# Side-chain requirements of a minibinder against a soluble lytic murein transglycosylase

The surface covered by the binder is a patchwork of helices and loops, with aromatic and aliphatic side chains bordered by polar and acidic ones. It belongs to a soluble lytic murein transglycosylase from Fusobacteriaceae, and the sequence shown may be a single domain of that protein. All structures and binding effects described here are computed, and none has been measured.

Target sequence: MKKILFFIIFNCLFKVYADVDLKEYYQQKIIDPNKAITAYNDVHRFSKEFNVDEKLITAIIEVESNFSNEIKSKKGAIGLMQIMPGTAELLNIDPNDLTQNIYGGIKYFKFLLEKNNNYIPFALAAYNAGQGNIVKYDSIPPFPETHSYIEEVLNIYNNLTGINNTFFSNEFSNTNFNWEA

Starting binder, a helical protein of 65 residues: DEALEELKKYFTEKQAEKLYKLYKIVMDPNQSDGAKLPSKFNIFYHLRKYSGDKELAKKIFEKLV

This is the structural model for those sequences.
């Protein structure tokens, strides 16, 4: 009894921190089951196509829209990945369409990764503040909103992957490879 | 100052001074954690940029931060 209970508790705790079932995560976050399955499948296949981490994309989606494709920001960002109309035009996508929003958002994030030597914190800064500000400041710009954005995305990402939260401690673990695509 | 002299082993004086300013923010006990995290990311970014070698940049970062 106690050995079995300890084994079950240990494995449940380890499973919670080590791996999240991403399909189930989308089904919990998106009330419409057809949209949830569509969003998961699109994130999974397009993340694979563009060679980006699907759990990182999921973290971006959560911070940008809380999984709602129907929202539009005050600045005009649209849908699940909060794509600006100018970006949507350059990508030749309809940002109101769920699948095209996900495709365009992942493609744009991949572009920002490449512009920033695949260094995730800088690509996140660029996604939130614009690549022009990364260039202007030659750094993550001194914008509290952008700092909070990066922290929120990386915290969710750590929870989805089961990775230690050392991003937010004084100790810098070997996370430079986790910070690169 | 030990950190600055370590940085000067690898980088120009101007580069080392820029990295050292960021390092001082990270090591300042009066700075909030929210101010330190972006400075850690900026340190690593410039270490990679100045060295051209991400493995060397990682080793230097782990030694100093």
């Amino acid at each position: 009894m106690k050995k079995i209970l300890f084994f079950i508790i240990f494995n449940c705790l380890f499973k919670v921190y080590a791996d999240v079932d991403l399909k189930e995560y989308y089904q919990q976050k998106i009330i419409d089951p057809n949209k949830a399955i569509t969003a998961y499948n699109d994130v999974h296949r397009f993340s694979k196509e563009f060679n980006v981490d699907e759990k990182l994309i999921t973290a971006i989606i959560e911070v940008e829209s809380n999984f709602s494709n129907e929202i539009k920001s005050k600045k005009g960002a649209i849908g699940l990945m909060q794509i600006m109309p100018g970006t949507a035009e350059l990508l030749n996508i309809d940002p109101n369409d769920l699948t095209q929003n996900i495709y365009g958002g992942i493609k744009y994030f991949k572009f920002l990764l490449e512009k920033n030597n695949n260094y995730i914190p800088f690509a996140l800064a660029a996604y939130n503040a614009g690549q022009g500000n990364i260039v202007k400041y030659d750094s993550i710009p001194p914008f509290p909103e952008t700092h909070s954005y990066i922290e929120e995305v990386l915290n969710i990402y750590n929870n989805l992957t089961g990775i230690n939260n050392t991003f937010f401690s004084n100790e810098f673990s070997n996370t430079n490879f986790n910070w690169e695509a | 100052d030990e950190a600055l002299e370590e940085l000067k082993k690898y980088f120009t004086e101007k580069q080392a001074e820029k990295l050292y300013k960021l390092y001082k923010i990270v090591m300042d006990p009066n700075q909030s954690d929210g101010a330190k995290l972006p400075s850690k990311f900026n340190i690593f970014y410039h270490l990679r940029k100045y060295s051209g070698d991400k493995e060397l940049a990682k080793k230097i970062f782990e030694k100093l931060v």

The binder meets the target mainly through its third helix, with further contacts from the second and fourth. Each step makes one or more changes to the running best, initially the starting design, and is compared with it.

## The third helix and its fourth-helix flank

Step 1 puts serine in place of Leu37, isoleucine in place of Phe41 and histidine in place of Asn42. The original leucine lies against the target's Glu151 and Phe168, the phenylalanine among its Pro121, Ile140, Ile150, Leu154 and Trp179, and the asparagine hydrogen-bonds to its Ile140 backbone. What follows for predicted binding is severe impairment. The variant cannot be placed reliably on the target and is set aside. Loss of hydrophobic packing is a plausible cause, but no single change can be blamed.

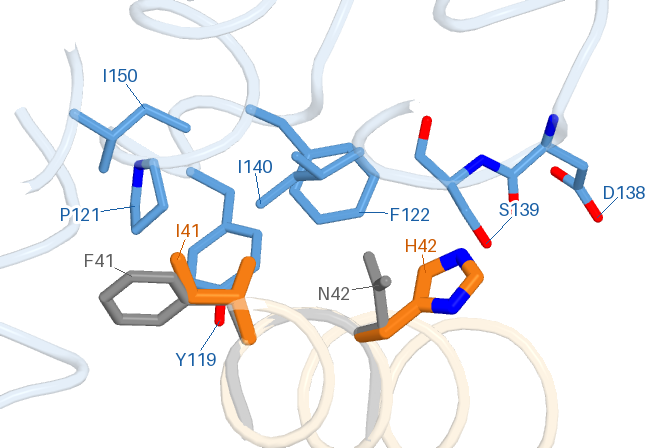
Isoleucine in place of Phe41 and histidine in place of Asn42, laid onto the earlier design's pose, with old side chains in gray, new ones in orange and target residues, including Tyr119, Pro121 and Ile140, in blue. Throughout, dashed lines are the polar contacts of just the one model drawn; some don't hold up in repeat predictions, and the text doesn't count them.

Step 2 tries valine in place of Lys54, which forms a salt bridge with the target's Glu180. With the running best as the baseline, predicted affinity stays about level, and lysine is retained. The valine only grazes Glu180, while the binder's Leu37 gains contact with the target's Phe167. The salt bridge seems to contribute little, as is common for ion pairs exposed to water.

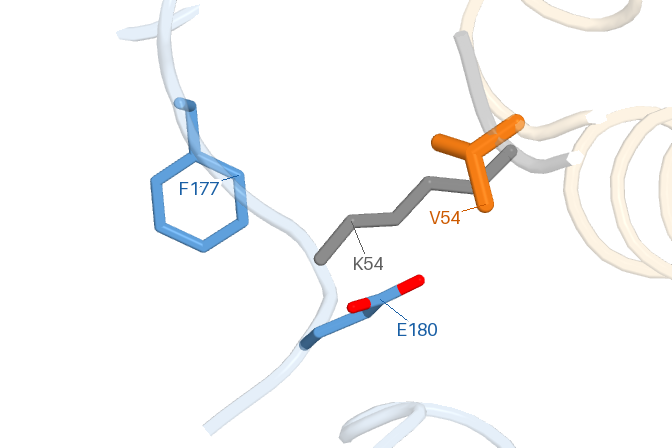
Valine in place of Lys54, with the target's Phe177 and Glu180.

Step 3 brings glutamate in place of Lys58, which has no persistent contact with the target. When it is introduced, modelled binding improves, and the variant becomes the running best. The glutamate merely brushes the target's Phe168, Ser169 and Asn170, but the pose shifts. The binder's Phe41 and Arg48 now rest against the target's Tyr119, while Phe41 loses its backbone hydrogen bond to that residue and Lys54 its salt bridge. The benefit may come from this reseating, since the glutamate's own contacts explain little.

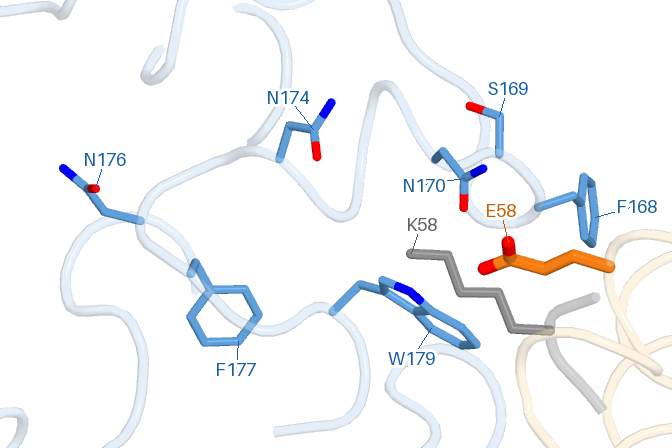
Glutamate in place of Lys58, with target residues including Phe168, Ser169 and Asn170.

Step 4 combines alanine in place of Pro38 with methionine in place of Arg48. The proline touches the target's His147, and the arginine hydrogen-bonds to the target's Asn117 backbone while lying along its Tyr119 and Trp179. The pair is predicted to make the binder bind far better, and both changes are carried forward. Ala38 reaches the target's Ile140 as well as His147, Met48 settles against its Phe177 and Trp179, and the binder's Phe41 recovers its backbone hydrogen bond. Alanine generally suits a helix better than proline, and methionine suits aromatic neighbours, so either change or both may be responsible.

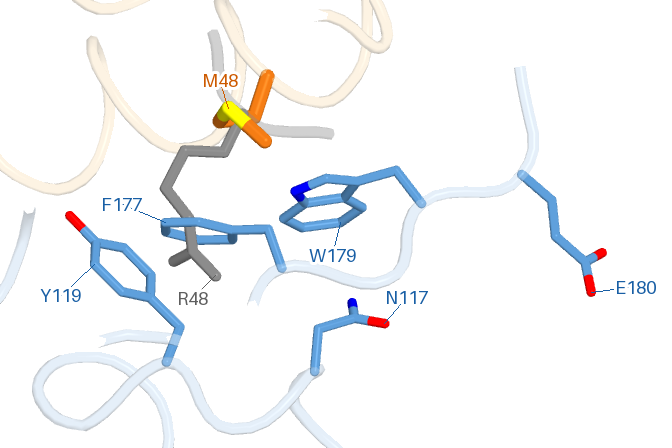
Methionine in place of Arg48, with target residues including Asn117, Tyr119, Phe177 and Trp179.

Step 5 returns to valine in place of Lys54, which by now hydrogen-bonds to the backbone of the target's Phe172. No net effect on computed binding follows, and the change is not kept. The valine meets the target's Asn170, and other contacts are both gained and lost, perhaps offsetting one another.

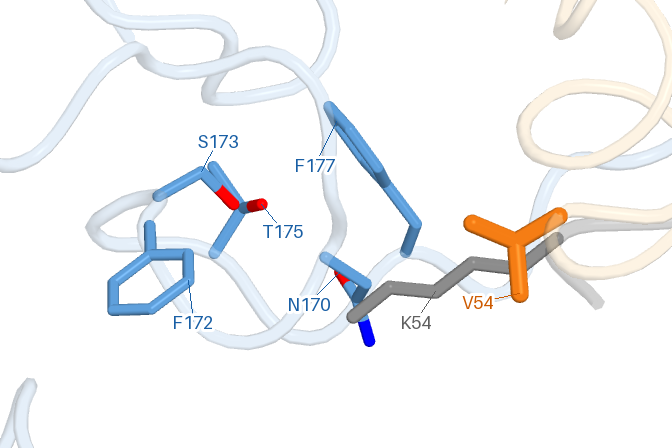
Valine in place of Lys54, with target residues including Asn170, Phe172 and Phe177.

## The middle of the interface and its surroundings

Step 6 puts tyrosine in place of Phe41, whose ring sits among the target's Tyr119, Pro121, Ile140, Ile150, Leu154, Phe168 and Phe172. Against the running best, expected affinity remains at baseline, so phenylalanine stays. Tyrosine preserves much of the packing, including that with Leu154 and Phe168, and adds a hydrogen bond to the target's Thr166 backbone. That bond may only repay the cost of taking a hydroxyl out of water.

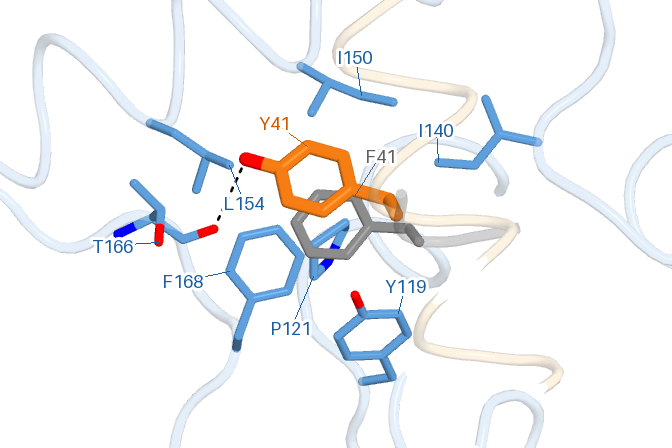
Tyrosine in place of Phe41, with target residues including Pro121, Leu154, Thr166 and Phe168.

Step 7 pairs isoleucine in place of Leu19, which makes no lasting target contact, with valine in place of Lys54, the partner of the target's Phe172 backbone. When both are introduced, predicted binding is essentially unchanged, and the running best stands. Ile19 likewise stays off the target, while Val54 lies against the target's Asn170 and Phe177, apparently an even exchange for the hydrogen bond.

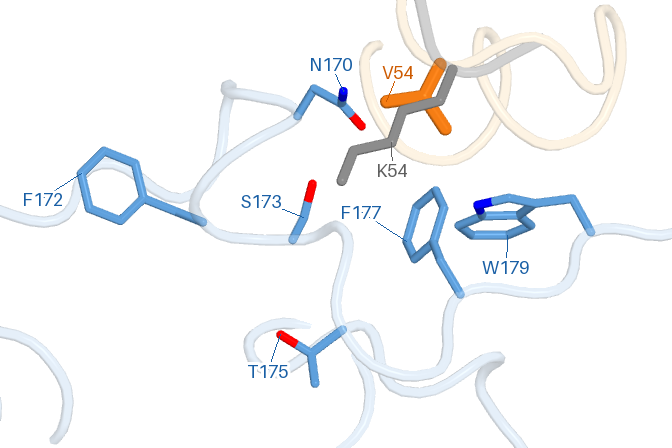
Valine in place of Lys54, with target residues including Asn170, Phe177 and Trp179.

Step 8 sets asparagine in place of Phe41 and proline in place of Asn42. The phenylalanine occupies the target's hydrophobic pocket around Pro121 and Leu154, and Asn42 touches the target's Ser139 and Ile140, bonding to the latter's backbone. The binder is modelled to bind far worse, and both changes are dropped. No dependable pose emerges. A small polar group probably replaces the ring poorly, and proline may distort the helix, though these effects cannot be separated.

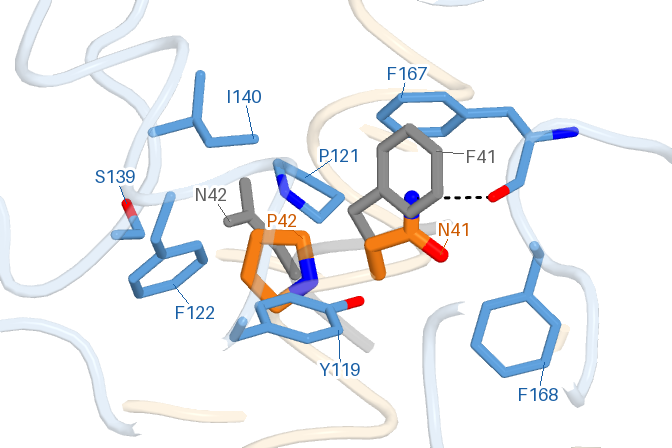
Asparagine in place of Phe41 and proline in place of Asn42, with target residues including Tyr119, Pro121, Ser139 and Ile140.

Step 9 changes the binder only by aspartate in place of Asn42, the amide lying against the target's Ser139 and Ile140. Impairment of predicted binding follows, and asparagine is retained. Aspartate keeps those contacts and the backbone hydrogen bond, and also reaches the target's Phe122, but the binder's Tyr45 loses its packing and hydrogen bond with the target's Asp138. A negative charge is probably costly when partly buried near this acidic residue.

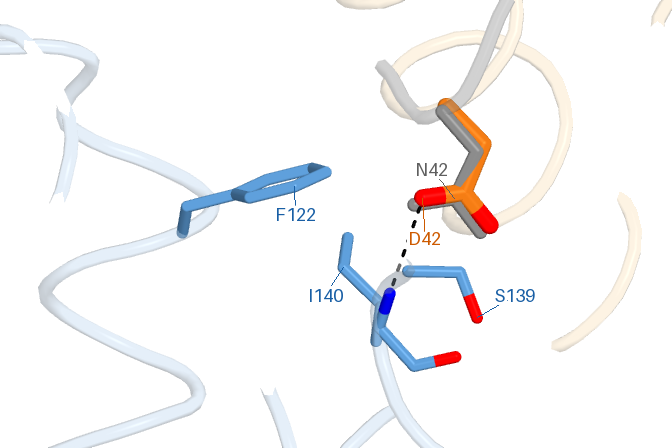
Aspartate in place of Asn42, with the target's Phe122, Ser139 and Ile140.

Step 10 uses isoleucine in place of Phe41, the ring in the pocket, and methionine in place of Lys49, which forms a salt bridge with the target's Asp138. Relative to the running best, computed affinity falls sharply, and neither change is kept. Ile41 still touches the target's Tyr119, Pro121 and Ile140 but no longer reaches its Ile150, Leu154, Phe168 or Phe172. Met49 cannot form the salt bridge and only skims the target's Asn117 and Phe177. Both an underfilled pocket and a looser hold on Asp138 may contribute.

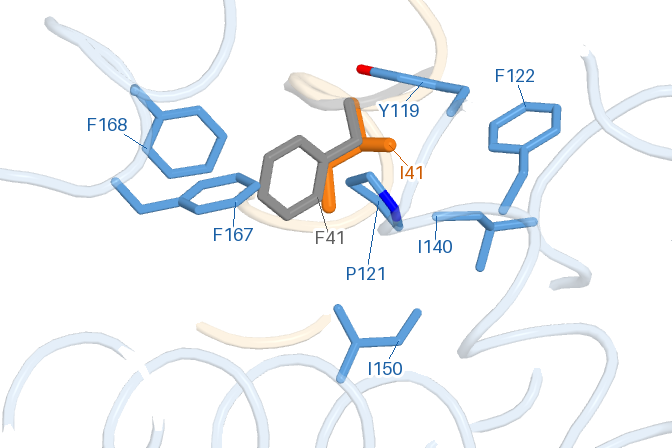
Isoleucine in place of Phe41, with target residues including Tyr119, Pro121, Ile140 and Phe167.

Step 11 again has isoleucine in place of Phe41 in the pocket, now with lysine in place of Gly34, which scarcely meets the target's His147 and Glu151. With these introduced, modelled binding is greatly weakened, and the variant is discarded. Lys34 gains a salt bridge to Glu151, yet Ile41 once more falls short of the target's Leu154 and Phe168. Although never tried alone, isoleucine here accompanies a large loss each time, which suggests that a short, branched side chain cannot stand in for the ring.

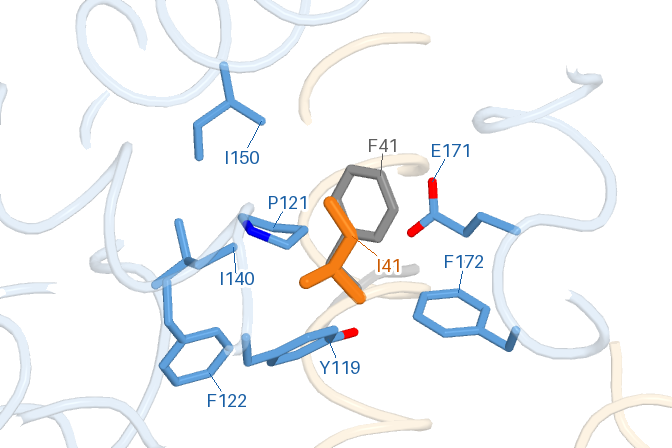
Isoleucine in place of Phe41, with target residues including Tyr119, Pro121, Phe122 and Ile140.

## The aromatic loop and the margins of the site

Step 12 puts tyrosine in place of Phe44, which rests on the target's Tyr119, Phe172 and Phe177. The binder is expected to bind about as well as before, and phenylalanine remains. Tyr44 keeps only Tyr119, while the binder's Leu37 and Lys40 pick up the target's Phe167 and Phe168, respectively, which may compensate.

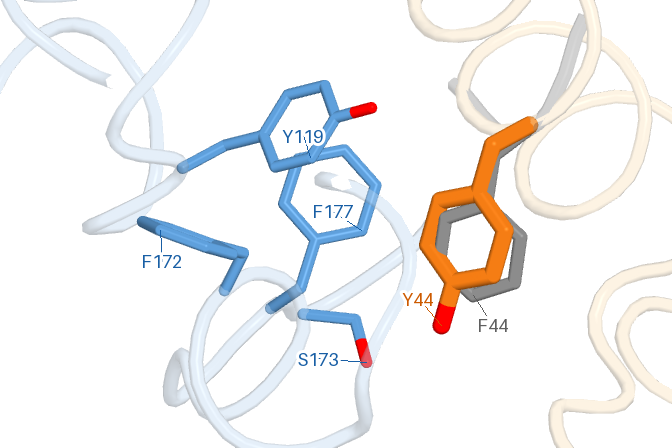
Tyrosine in place of Phe44, with the target's Tyr119, Phe172, Ser173 and Phe177.

Step 13 tries isoleucine in place of Met48, which lies against the target's Phe177 and Trp179. What follows for predicted binding is no net effect, so methionine stays. Isoleucine touches the same rings, suggesting that this patch accepts nonpolar side chains of differing shape.

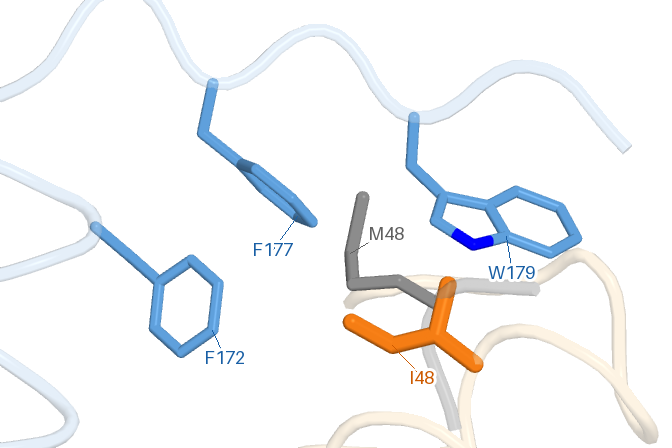
Isoleucine in place of Met48, with the target's Phe172, Phe177 and Trp179.

Step 14 combines isoleucine in place of Leu19, valine in place of Ala38 and histidine in place of Met48. The leucine has no regular target partner, the alanine touches the target's Ile140 and His147, and the methionine its Phe177 and Trp179. Modelled affinity drops below that of the running best, which is retained. Ile19 stays clear of the target and Val38 keeps alanine's partners, but His48 trades the aromatic packing for a hydrogen bond to the target's Tyr119. The pose shifts, drawing the binder's Phe41 off the target's Tyr119 and Phe168. Valine's bulk, histidine's polarity or both could be the cause.

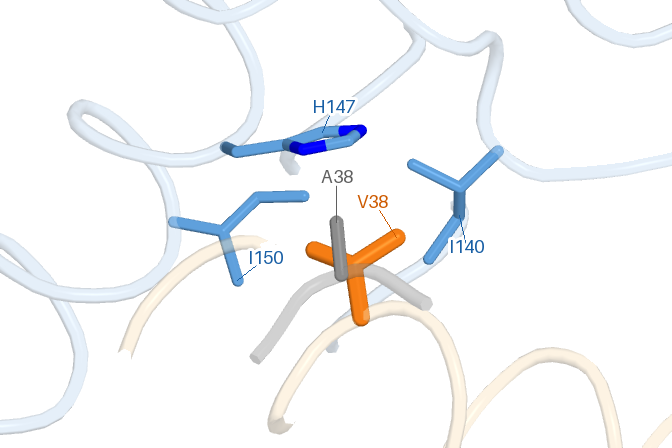
Valine in place of Ala38, with the target's Ile140, His147 and Ile150.

Step 15 puts leucine in place of Met48, again beside the target's Phe177 and Trp179. Its introduction leaves computed binding essentially unchanged, and it is not adopted. Leucine maintains both contacts, consistent with nonpolar character mattering more here than exact shape.

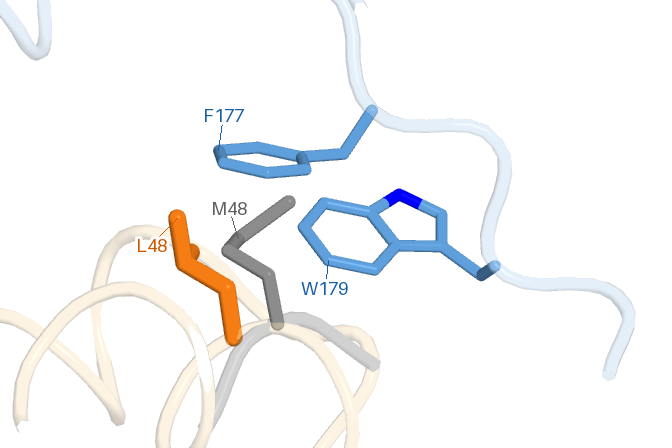
Leucine in place of Met48, with the target's Phe177 and Trp179.

Step 16 brings isoleucine in place of Leu19, phenylalanine in place of Leu22 and valine in place of Lys54. Neither leucine consistently touches the target, while the lysine bonds to its Phe172 backbone. These changes are predicted to make the binder bind better, and all are carried forward. Phe22 reaches the target's Ser139, Val54 meets its Asn170 and Phe177, and Ile19 remains without a partner. Since the other two changes are neutral together in step 7, the gain points to Phe22, at least in their company. Its larger ring probably spans a gap that leucine cannot.

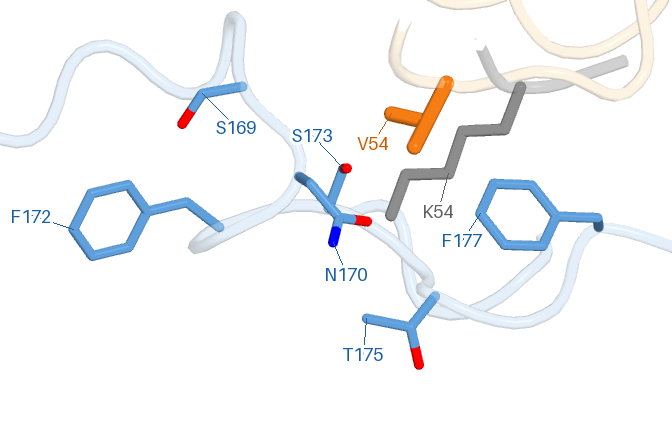
Valine in place of Lys54, with target residues including Ser169, Asn170, Phe172 and Phe177.

## The interface as a whole

The design from step 16 is the best overall, with a confidently modelled interface and far better predicted binding than the start. It carries Ile19, Phe22, Ala38, Met48, Val54 and Glu58.

Final sequence: DEALEELKKYFTEKQAEKIYKFYKIVMDPNQSDGAKLASKFNIFYHLMKYSGDVELAEKIFEKLV

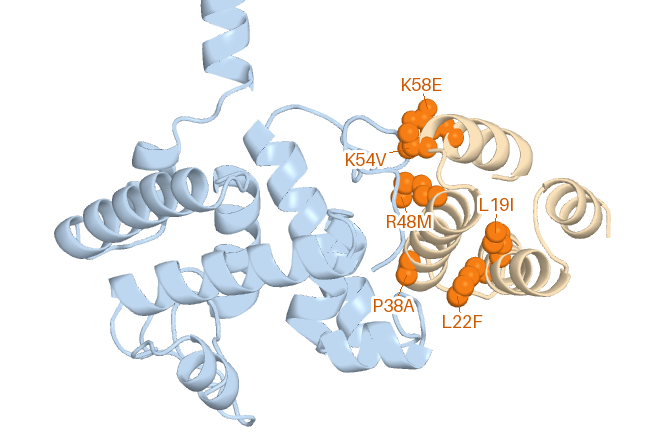
The whole final complex, with the target in pale blue, the binder in pale orange and side chains that differ from the start as orange spheres.

The predictions favor a third helix anchored by an aromatic ring at binder position 41, either phenylalanine or tyrosine, reaching the target's Pro121, Ile140, Leu154 and Phe168. Beside it, position 42 prefers neutral asparagine to aspartate, and position 44 accepts phenylalanine or tyrosine. Position 48 is served about equally by methionine, isoleucine or leucine against the target's aromatic loop. Alanine is the supported choice at 38, though its effect is never isolated. The binder's Tyr45 adds aromatic packing, and its Lys18, His46 and Lys49 engage the target's Asp138, but none of these is varied alone.

At the margins, the predictions favor phenylalanine at binder position 22 and glutamate at 58, while 19 and 54 are indifferent to the alternatives tried. They count against a negative charge at 42. On the less direct evidence of combined changes, they also warn against isoleucine or asparagine at 41, proline or histidine at 42, and valine at 38 together with histidine at 48.